The starting design is a 91-residue minibinder that lays its first strand along a strand of its target, an endo-1,4-beta-xylanase, and rests its first helix on the surface alongside. All structures and binding effects described here are inferred by computation, not observed in experiments.

Target sequence: MPVTKLYFRLPTSDFFNNLGVKPIISELDIIIDFPLPSTIQKLDQMVADNYKRYLDLCFAADVDTVITWGITDKYSWIFDPNYLPATFQANQSAQQFLRPLPYDRNLQPKLARNAIAQAFQRAT

Starting binder: MKKFIDFLLELKKDENGKPKAILNFGEFKKDATKSEALEIFKVAKDMVKGAFGPAEIIVKDEDGNVLIELYIDEDGDEKIKYSDDFFDLPN

Here is the predicted structure of the unmutated complex.
Amino acid sequence: MPVTKLYFRLPTSDFFNNLGVKPIISELDIIIDFPLPSTIQKLDQMVADNYKRYLDLCFAADVDTVITWGITDKYSWIFDPNYLPATFQANQSAQQFLRPLPYDRNLQPKLARNAIAQAFQRAT
Amino acid sequence: MKKFIDFLLELKKDENGKPKAILNFGEFKKDATKSEALEIFKVAKDMVKGAFGPAEIIVKDEDGNVLIELYIDEDGDEKIKYSDDFFDLPN
């Protein structure tokens, strides 16, 4: 089962003004933890599948705002030594499987980019 | 990777419920360069143009100052504005 790092942030003005809570998705990225798939292609598909699954569920619940934690793996905070998961600290070769965002380190689109775009298209 | 950029891609619907991609900001560390800002802008534009159609992109620094604005209309025409703060970034 892939492990997903997800955050929620509640809109404060909507919460206090309309008797309801209108959640937004905040700081979204997708990290697949051990056991890792055998190839990067399989990993990128797992990341895309998780973006699709999560966003489809949130849009069905009338979430209208998605905030990702960056856009390209090149600048992802996950590579900060203070934030790098311990399982990946012990296994430097496995760090090539940390690809949590829609664009890779060379600024090329990954499957997650299309998964996000298509989720928004389905919710319209 | 020497820098980590707090970049936030915000995707939302407009007031009429139509899909509208607003890339409201990318936040940069104080020492971000023009090259880094342009990289983020290029990637954000590709995301928005490929997925949503009409859209607005706003790239911001960590203090909230606007660096780059892009507007894409329903005909696909682009209008790009670079701020003085963008031109003040190191190369």

Binder residues F7, L9 and L11 form backbone hydrogen bonds with target G70, T68 and V66. In the preceding loop, F4 lies against target W77 and D80. From the binder's helix, E39 and D46 form salt bridges with target K74 and R113, while V43 and M47 cover target I71 and Y103, and F52 meets target F120.

Each variant is compared with its parent, the best design up to that point. Changes are always in the binder.

## Variant 1: M1Y/G50N

M1 has no steady target contact, and G50 only grazes target R113. What does M1→Y/G50→N do?

Predicted binding is about the same, so the starting design remains the parent. Y1 brushes target D80 and N50 leans on R113, but binder D46 loses its backbone hydrogen bond to that arginine. Gain and loss may cancel.

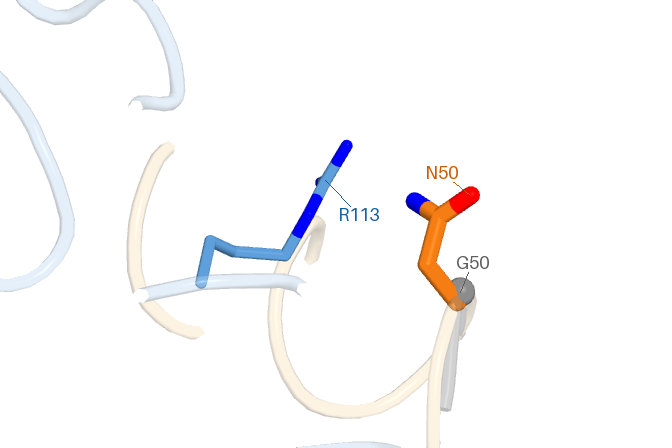
G50→N beside target R113, with the old side chain gray, the new one orange and target residues blue. Dashes in these pictures mark polar contacts in a single prediction; the discussion ignores those that don't recur across predictions.

## Variant 2: Aromatics on the helix

E36 is just within reach of target Y75, and A51 sits against target A117. How does E36→F/A51→Y fare?

The calculation has no clear preference, and the parent stays. F36 rests on Y75, while Y51 hydrogen-bonds to target R113 and N114 and makes a backbone hydrogen bond with Q121. These added contacts do not explain the lack of gain.

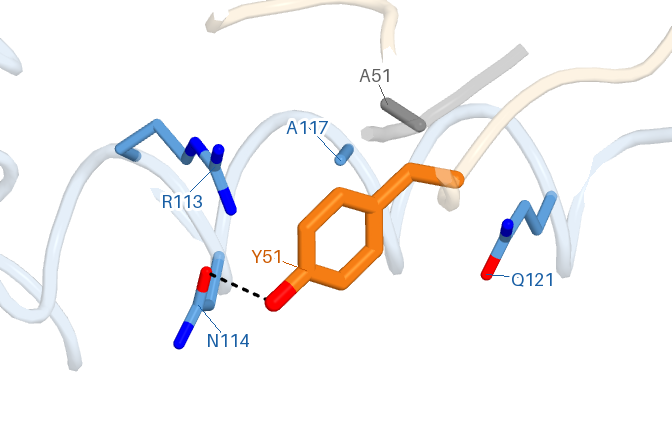
A51→Y with target R113, N114, A117 and Q121.

## Variant 3: Positions 6, 40 and 42

D6 skims target W69, I40 lies against target Y75, and K42 has no steady partner. What follows from D6→S/I40→L/K42→D?

Predicted binding is stronger, and all three changes pass into the new parent. Their contacts look much as before, but binder M47 now reaches target P102, and A51 moves from target A117 to F120. The helix may seat better, though no single change can be credited.

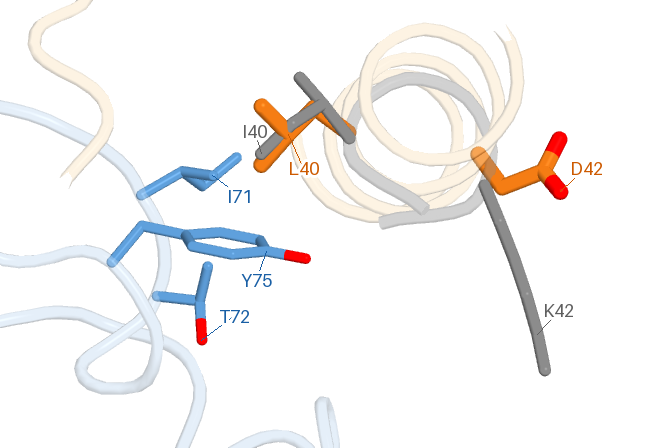
I40→L and K42→D with target I71, T72 and Y75.

## Variant 4: Positions 3, 28 and 39

K3 lightly touches target K74 and Y75, and F28 has no steady contact. E39 forms a salt bridge with K74, hydrogen-bonds to Y75 and rests against both Y75 and target L107. Which way does K3→T/F28→W/E39→D go?

It is disfavored by the calculation and dropped. T3 grazes target D80, and W28 finds no partner. D39 keeps the polar bonds but no longer lies against Y75, so the shorter acid may cover that ring less well.

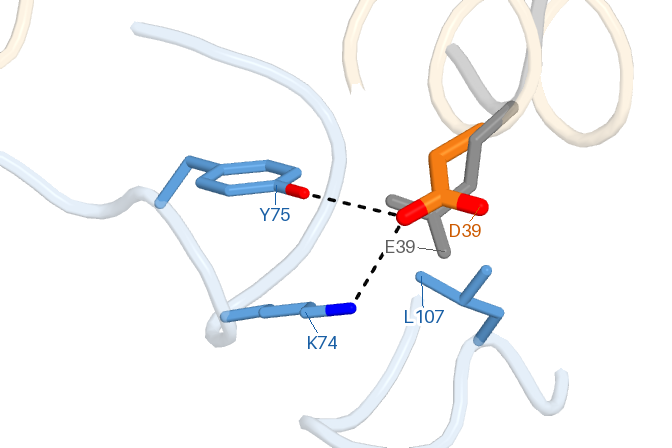
E39→D with target K74, Y75 and L107.

## Variant 5: The opening loop

K2 touches target F79 near the like charge of target R105, and I5 rests on target Y75. What is the effect of K2→E/I5→M?

Predicted binding hardly moves, and neither change is kept. E2 has no steady contact, M5 only brushes target Y75 and S76, and binder E10 leaves target T65. Relief of charge repulsion may offset the lost contacts.

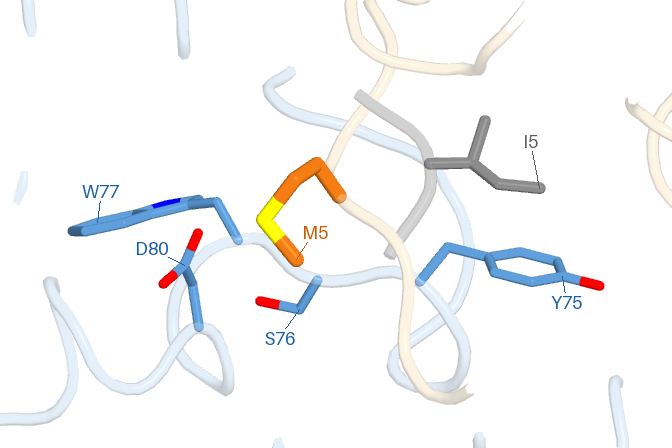
I5→M with target Y75, S76, W77 and D80.

## Variant 6: Positions 2 and 26

The parent still has K2 against target F79, while G26 makes no steady contact. How does K2→R/G26→E compare?

The calculation favors it, and it becomes the parent. R2 stays on F79 and adds a hydrogen bond to the backbone of target D73, despite remaining near R105. Arginine's broad set of hydrogen-bond donors is a plausible cause, although E26, which has no steady contact, could contribute indirectly.

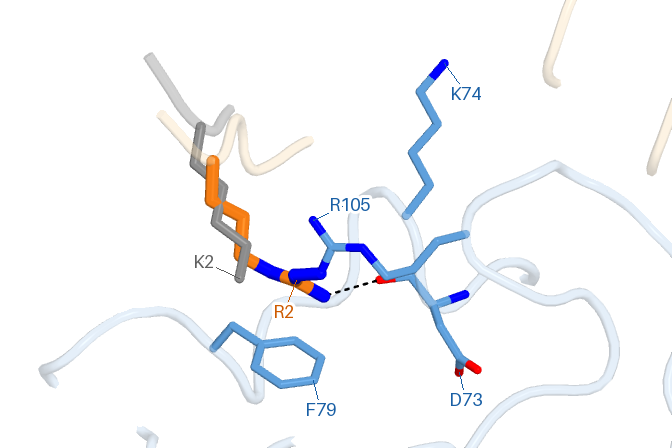
K2→R with target D73, K74, F79 and R105.

## Variant 7: Three nonpolar sites

In this parent, F4 contacts target F79 and D80, L8 contacts target I67 and W69, and V43 sits among target I71, Y103 and L107. What happens with F4→M/L8→M/V43→Y?

Predicted binding is far weaker, and the parent stands. M4 trades F79 for target W77, and M8 adds target E27. Y43 hydrogen-bonds to the L107 backbone, but binder M47 no longer rests against Y103. The bulky tyrosine may crowd its neighbor, and losing the ring at position 4 may add to the cost.

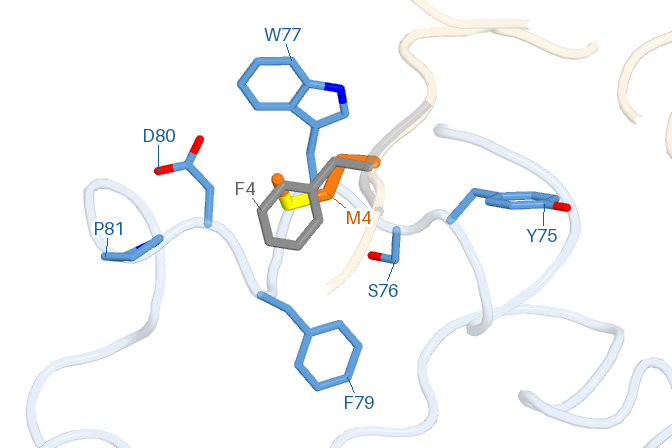
F4→M with target Y75, S76, W77, F79, D80 and P81.

## Variant 8: A hydroxyl and a charge reversal

F4 lies against target F79 and D80, while E36 has only a glancing contact with target Y75. Does F4→Y/E36→K make a difference?

The pair weakens predicted binding and is set aside. K36 still only grazes Y75, but Y4 moves to target W69 and W77, and binder R2 also leaves F79. This suggests that the added hydroxyl disturbs how the loop sits, though the charge reversal may matter too.

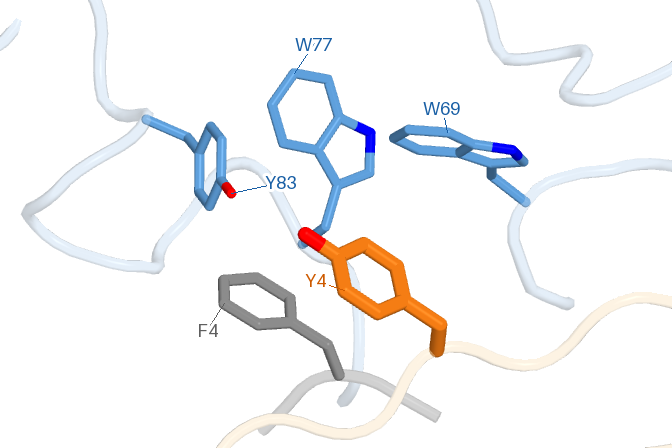
F4→Y with target W69, W77 and Y83, the old binder laid onto the new pose.

## Variant 9: Positions 4, 43 and 52

F4 meets target F79 and D80, V43 meets target I71, Y103 and L107, and F52 meets target F120. Where does F4→L/V43→T/F52→E land?

It is heavily disfavored by the calculation and is not kept. L4 loses F79, and T43 loses L107. E52 merely brushes target Q121, and both it and binder A51 are off F120. Nonpolar contact thins at three sites at once, which probably accounts for the drop without showing which matters most.

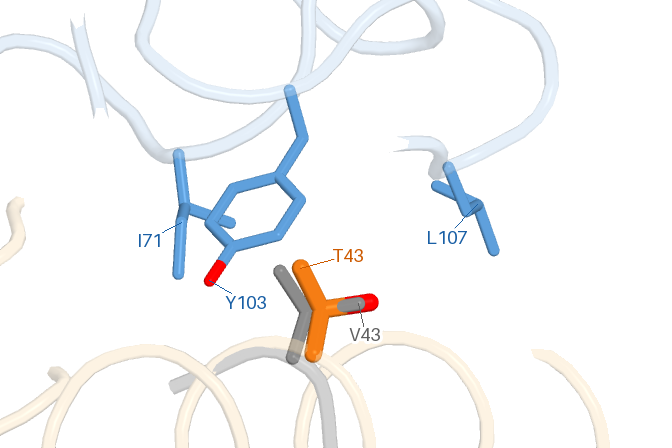
V43→T with target I71, Y103 and L107.

## Variant 10: An isomer and a longer acid

L9 pairs with the backbone of target T68 and touches I71. D46 hydrogen-bonds to target Y103 and holds R113 through a salt bridge and a backbone hydrogen bond. What comes of L9→I/D46→E?

Predicted binding is much weaker, so the parent is retained. I9 loses the T68 bond, E46 loses the backbone bond to R113, and binder M47 leaves target R113 and A117. Branching close to the backbone may upset the strand pairing, while the longer acid may displace the helix.

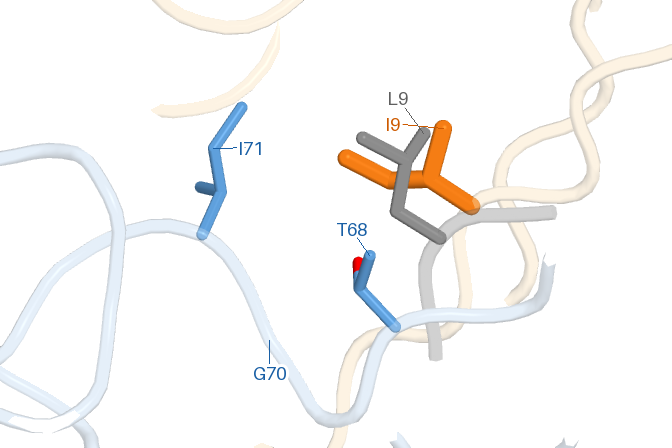
L9→I with target T68, G70 and I71.

## Variant 11: Positions 2, 28 and 40

R2 engages target D73 and F79, F28 has no steady partner, and L40 rests on target Y75. How does the calculation treat R2→M/F28→Y/L40→M?

It disfavors the variant, leaving the parent in place. Y28 gains a hydrogen bond to target Y83 and M40 reaches target T72, but M2 makes no steady contact. Binder F7 also leaves target I71, and E39 no longer lies against Y75. These losses, including the D73 bond, seem to outweigh the additions.

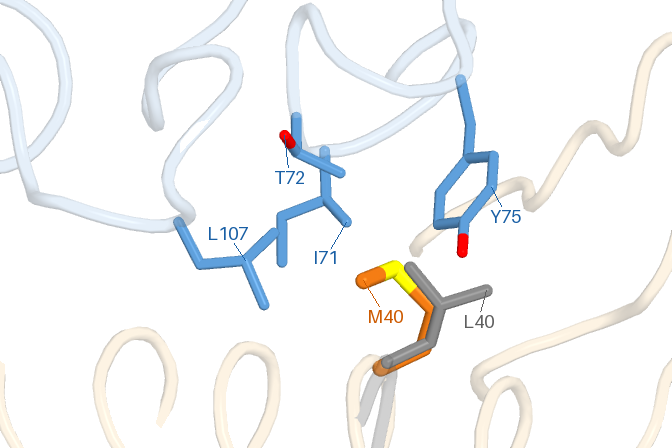
L40→M with target I71, T72, Y75 and L107.

## Variant 12: The middle of the helix

E39 engages target K74, Y75 and L107, L40 also touches Y75, and A44 skims target I71. What does E39→D/L40→F/A44→Q bring?

Far weaker predicted binding rules this set out. The binder shifts, leaving D39 and F40 without steady contacts and Q44 still only skimming I71. Since D39 keeps its salt bridge in variant 4, the larger residues at 40 and 44 may be helping to push the helix out of place.

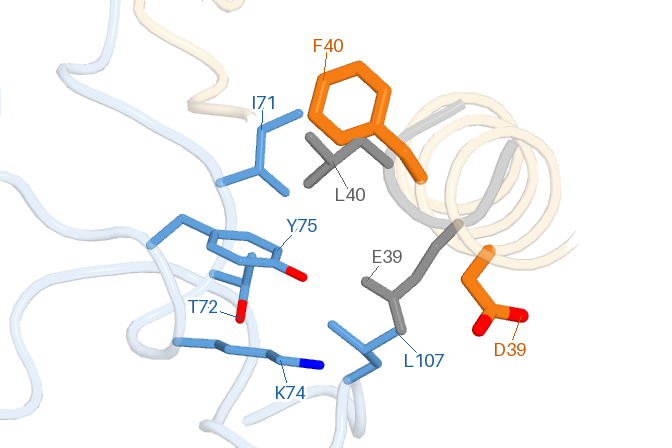
E39→D and L40→F with target I71, T72, K74, Y75 and L107.

## Variant 13: The strand and a loop

L8 covers target I67 and W69, L9 bonds to target T68 and touches I71, and binder E27 has no steady contact. What is the result of L8→H/L9→T/E27→W?

The calculation strongly disfavors it, and the parent stays. In a shifted pose, H8 keeps only I67, and W27 meets target Y75. T9 pairs with target V66 in place of T68 and touches F120, taking the partners that L11 has in the parent. The strand appears to slip out of register, perhaps because polar side chains anchor it less well than leucines.

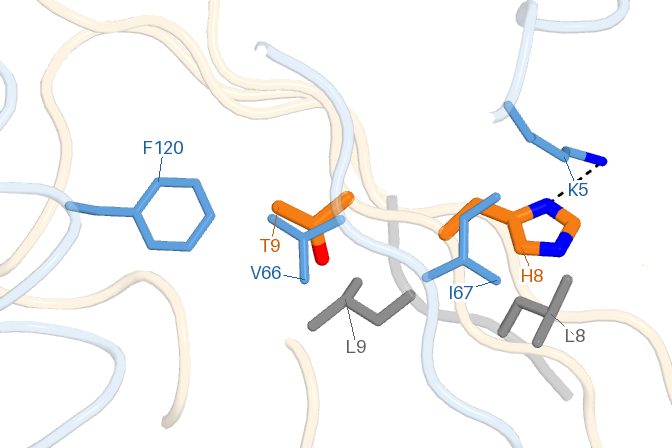
L8→H and L9→T with target K5, V66, I67 and F120, the old binder laid onto the new pose.

## Variant 14: Positions 4 and 10

F4 touches target F79 and D80, and E10 lies along target T65 and I67. How does F4→L/E10→K turn out?

Predicted binding is far weaker, and both changes are discarded. K10 keeps the same neighbors, L4 exchanges F79 for target W77, and binder A51 leaves target F120. Every replacement of F4 so far loses F79, which suggests a role for the phenyl ring, but the contacts do not readily explain so large a drop.

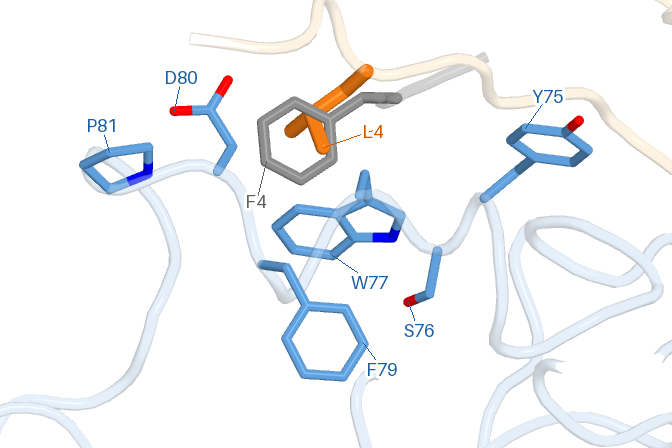
F4→L with target Y75, S76, W77, F79, D80 and P81.

## Variant 15: Two small residues

S6 rests on target W77, and G50 makes a backbone hydrogen bond with target Q121. What does enlarging them through S6→Y/G50→T do?

The calculation puts the variant about level with the parent, which is kept. Y6 adds a hydrogen bond to target D80, and T50 adds one to target R113. Binder D46, however, loses its backbone bond to R113, and A51 leaves target F120. As in variant 1, a side chain at 50 may simply trade one contact for another.

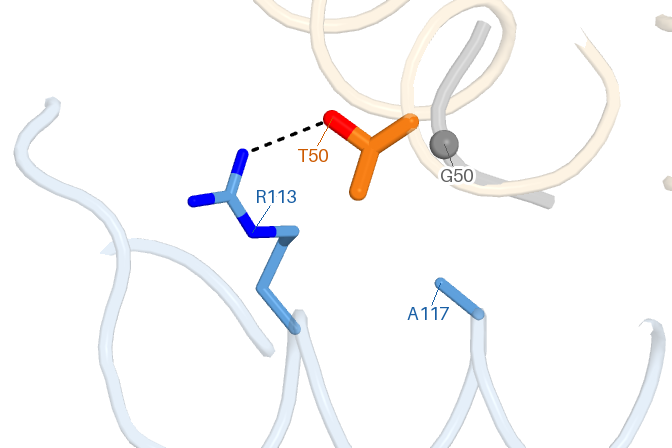
G50→T with target R113 and A117.

## Variant 16: Positions 7, 27 and 47

F7 bonds to the backbone of target G70 and lies against G70 and I71, while binder E27 has no steady partner. M47 spans target I71, P102, Y103, R113, I116 and A117. What should be expected of F7→P/E27→Q/M47→F?

Predicted binding is essentially unchanged, and the changes are not adopted. The pose shifts, with P7 keeping the G70 bond, F47 retaining Y103, R113 and I116, and Q27 still unengaged. Binder I5, S6 and F28 gain contacts with target W77, S76 and Y75 respectively, which may compensate for those lost.

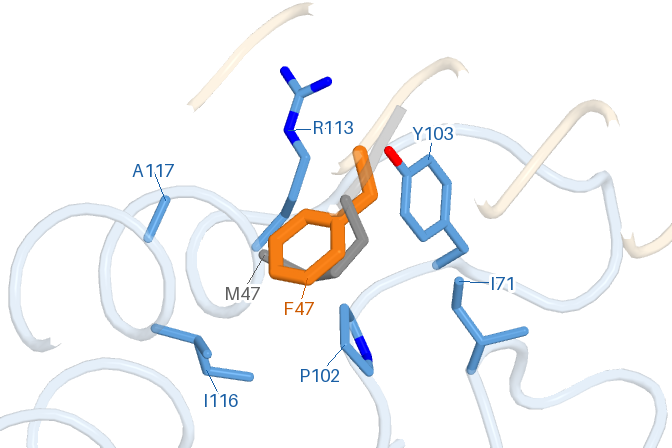
M47→F with target I71, P102, Y103, R113, I116 and A117.

## The resulting design and what the target wants

The best design overall is variant 6, which carries K2→R/D6→S/G26→E/I40→L/K42→D relative to the start. Its predicted binding is stronger than the starting design's, and its interface is modelled with confidence.

Final binder: MRKFISFLLELKKDENGKPKAILNFEEFKKDATKSEALELFDVAKDMVKGAFGPAEIIVKDEDGNVLIELYIDEDGDEKIKYSDDFFDLPN

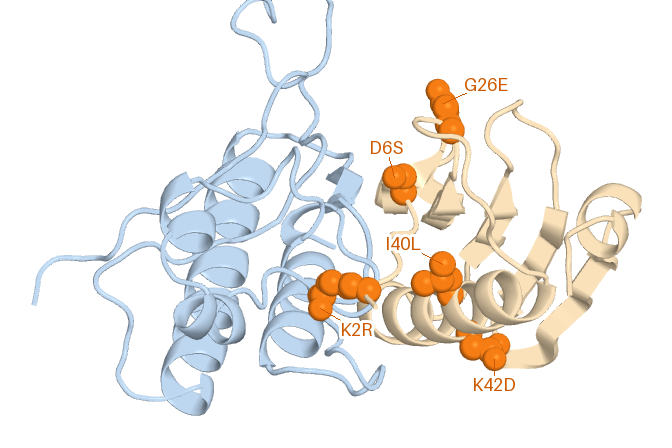
The final complex, with the target pale blue, the binder pale orange and side chains that differ from the start as orange spheres.

The predictions favor a binder strand whose positions 7, 9 and 11 pair in register with target G70, T68 and V66, with leucines at 8 and 9. In the preceding loop, they favor arginine at 2, reaching the backbone of target D73, and phenylalanine at 4, against target F79.

On the helix, the favored pattern is glutamate at 39 for target K74 and Y75, leucine at 40 beside Y75, compact nonpolar valine at 43, and aspartate at 46 for target Y103 and R113. Position 47 suits a large nonpolar side chain, with phenylalanine tolerated in place of methionine in one combination, while A51 and F52 cover target F120.

The calculations argue against replacing F4, disturbing the strand pairing, shortening E39, crowding positions 40, 43 and 44, or putting polar residues at 43 and 52. Extra hydrogen bonds from positions 6, 50 and 51 bring no clear predicted gain. Because every variant combines changes, each preference for a single position remains an inference.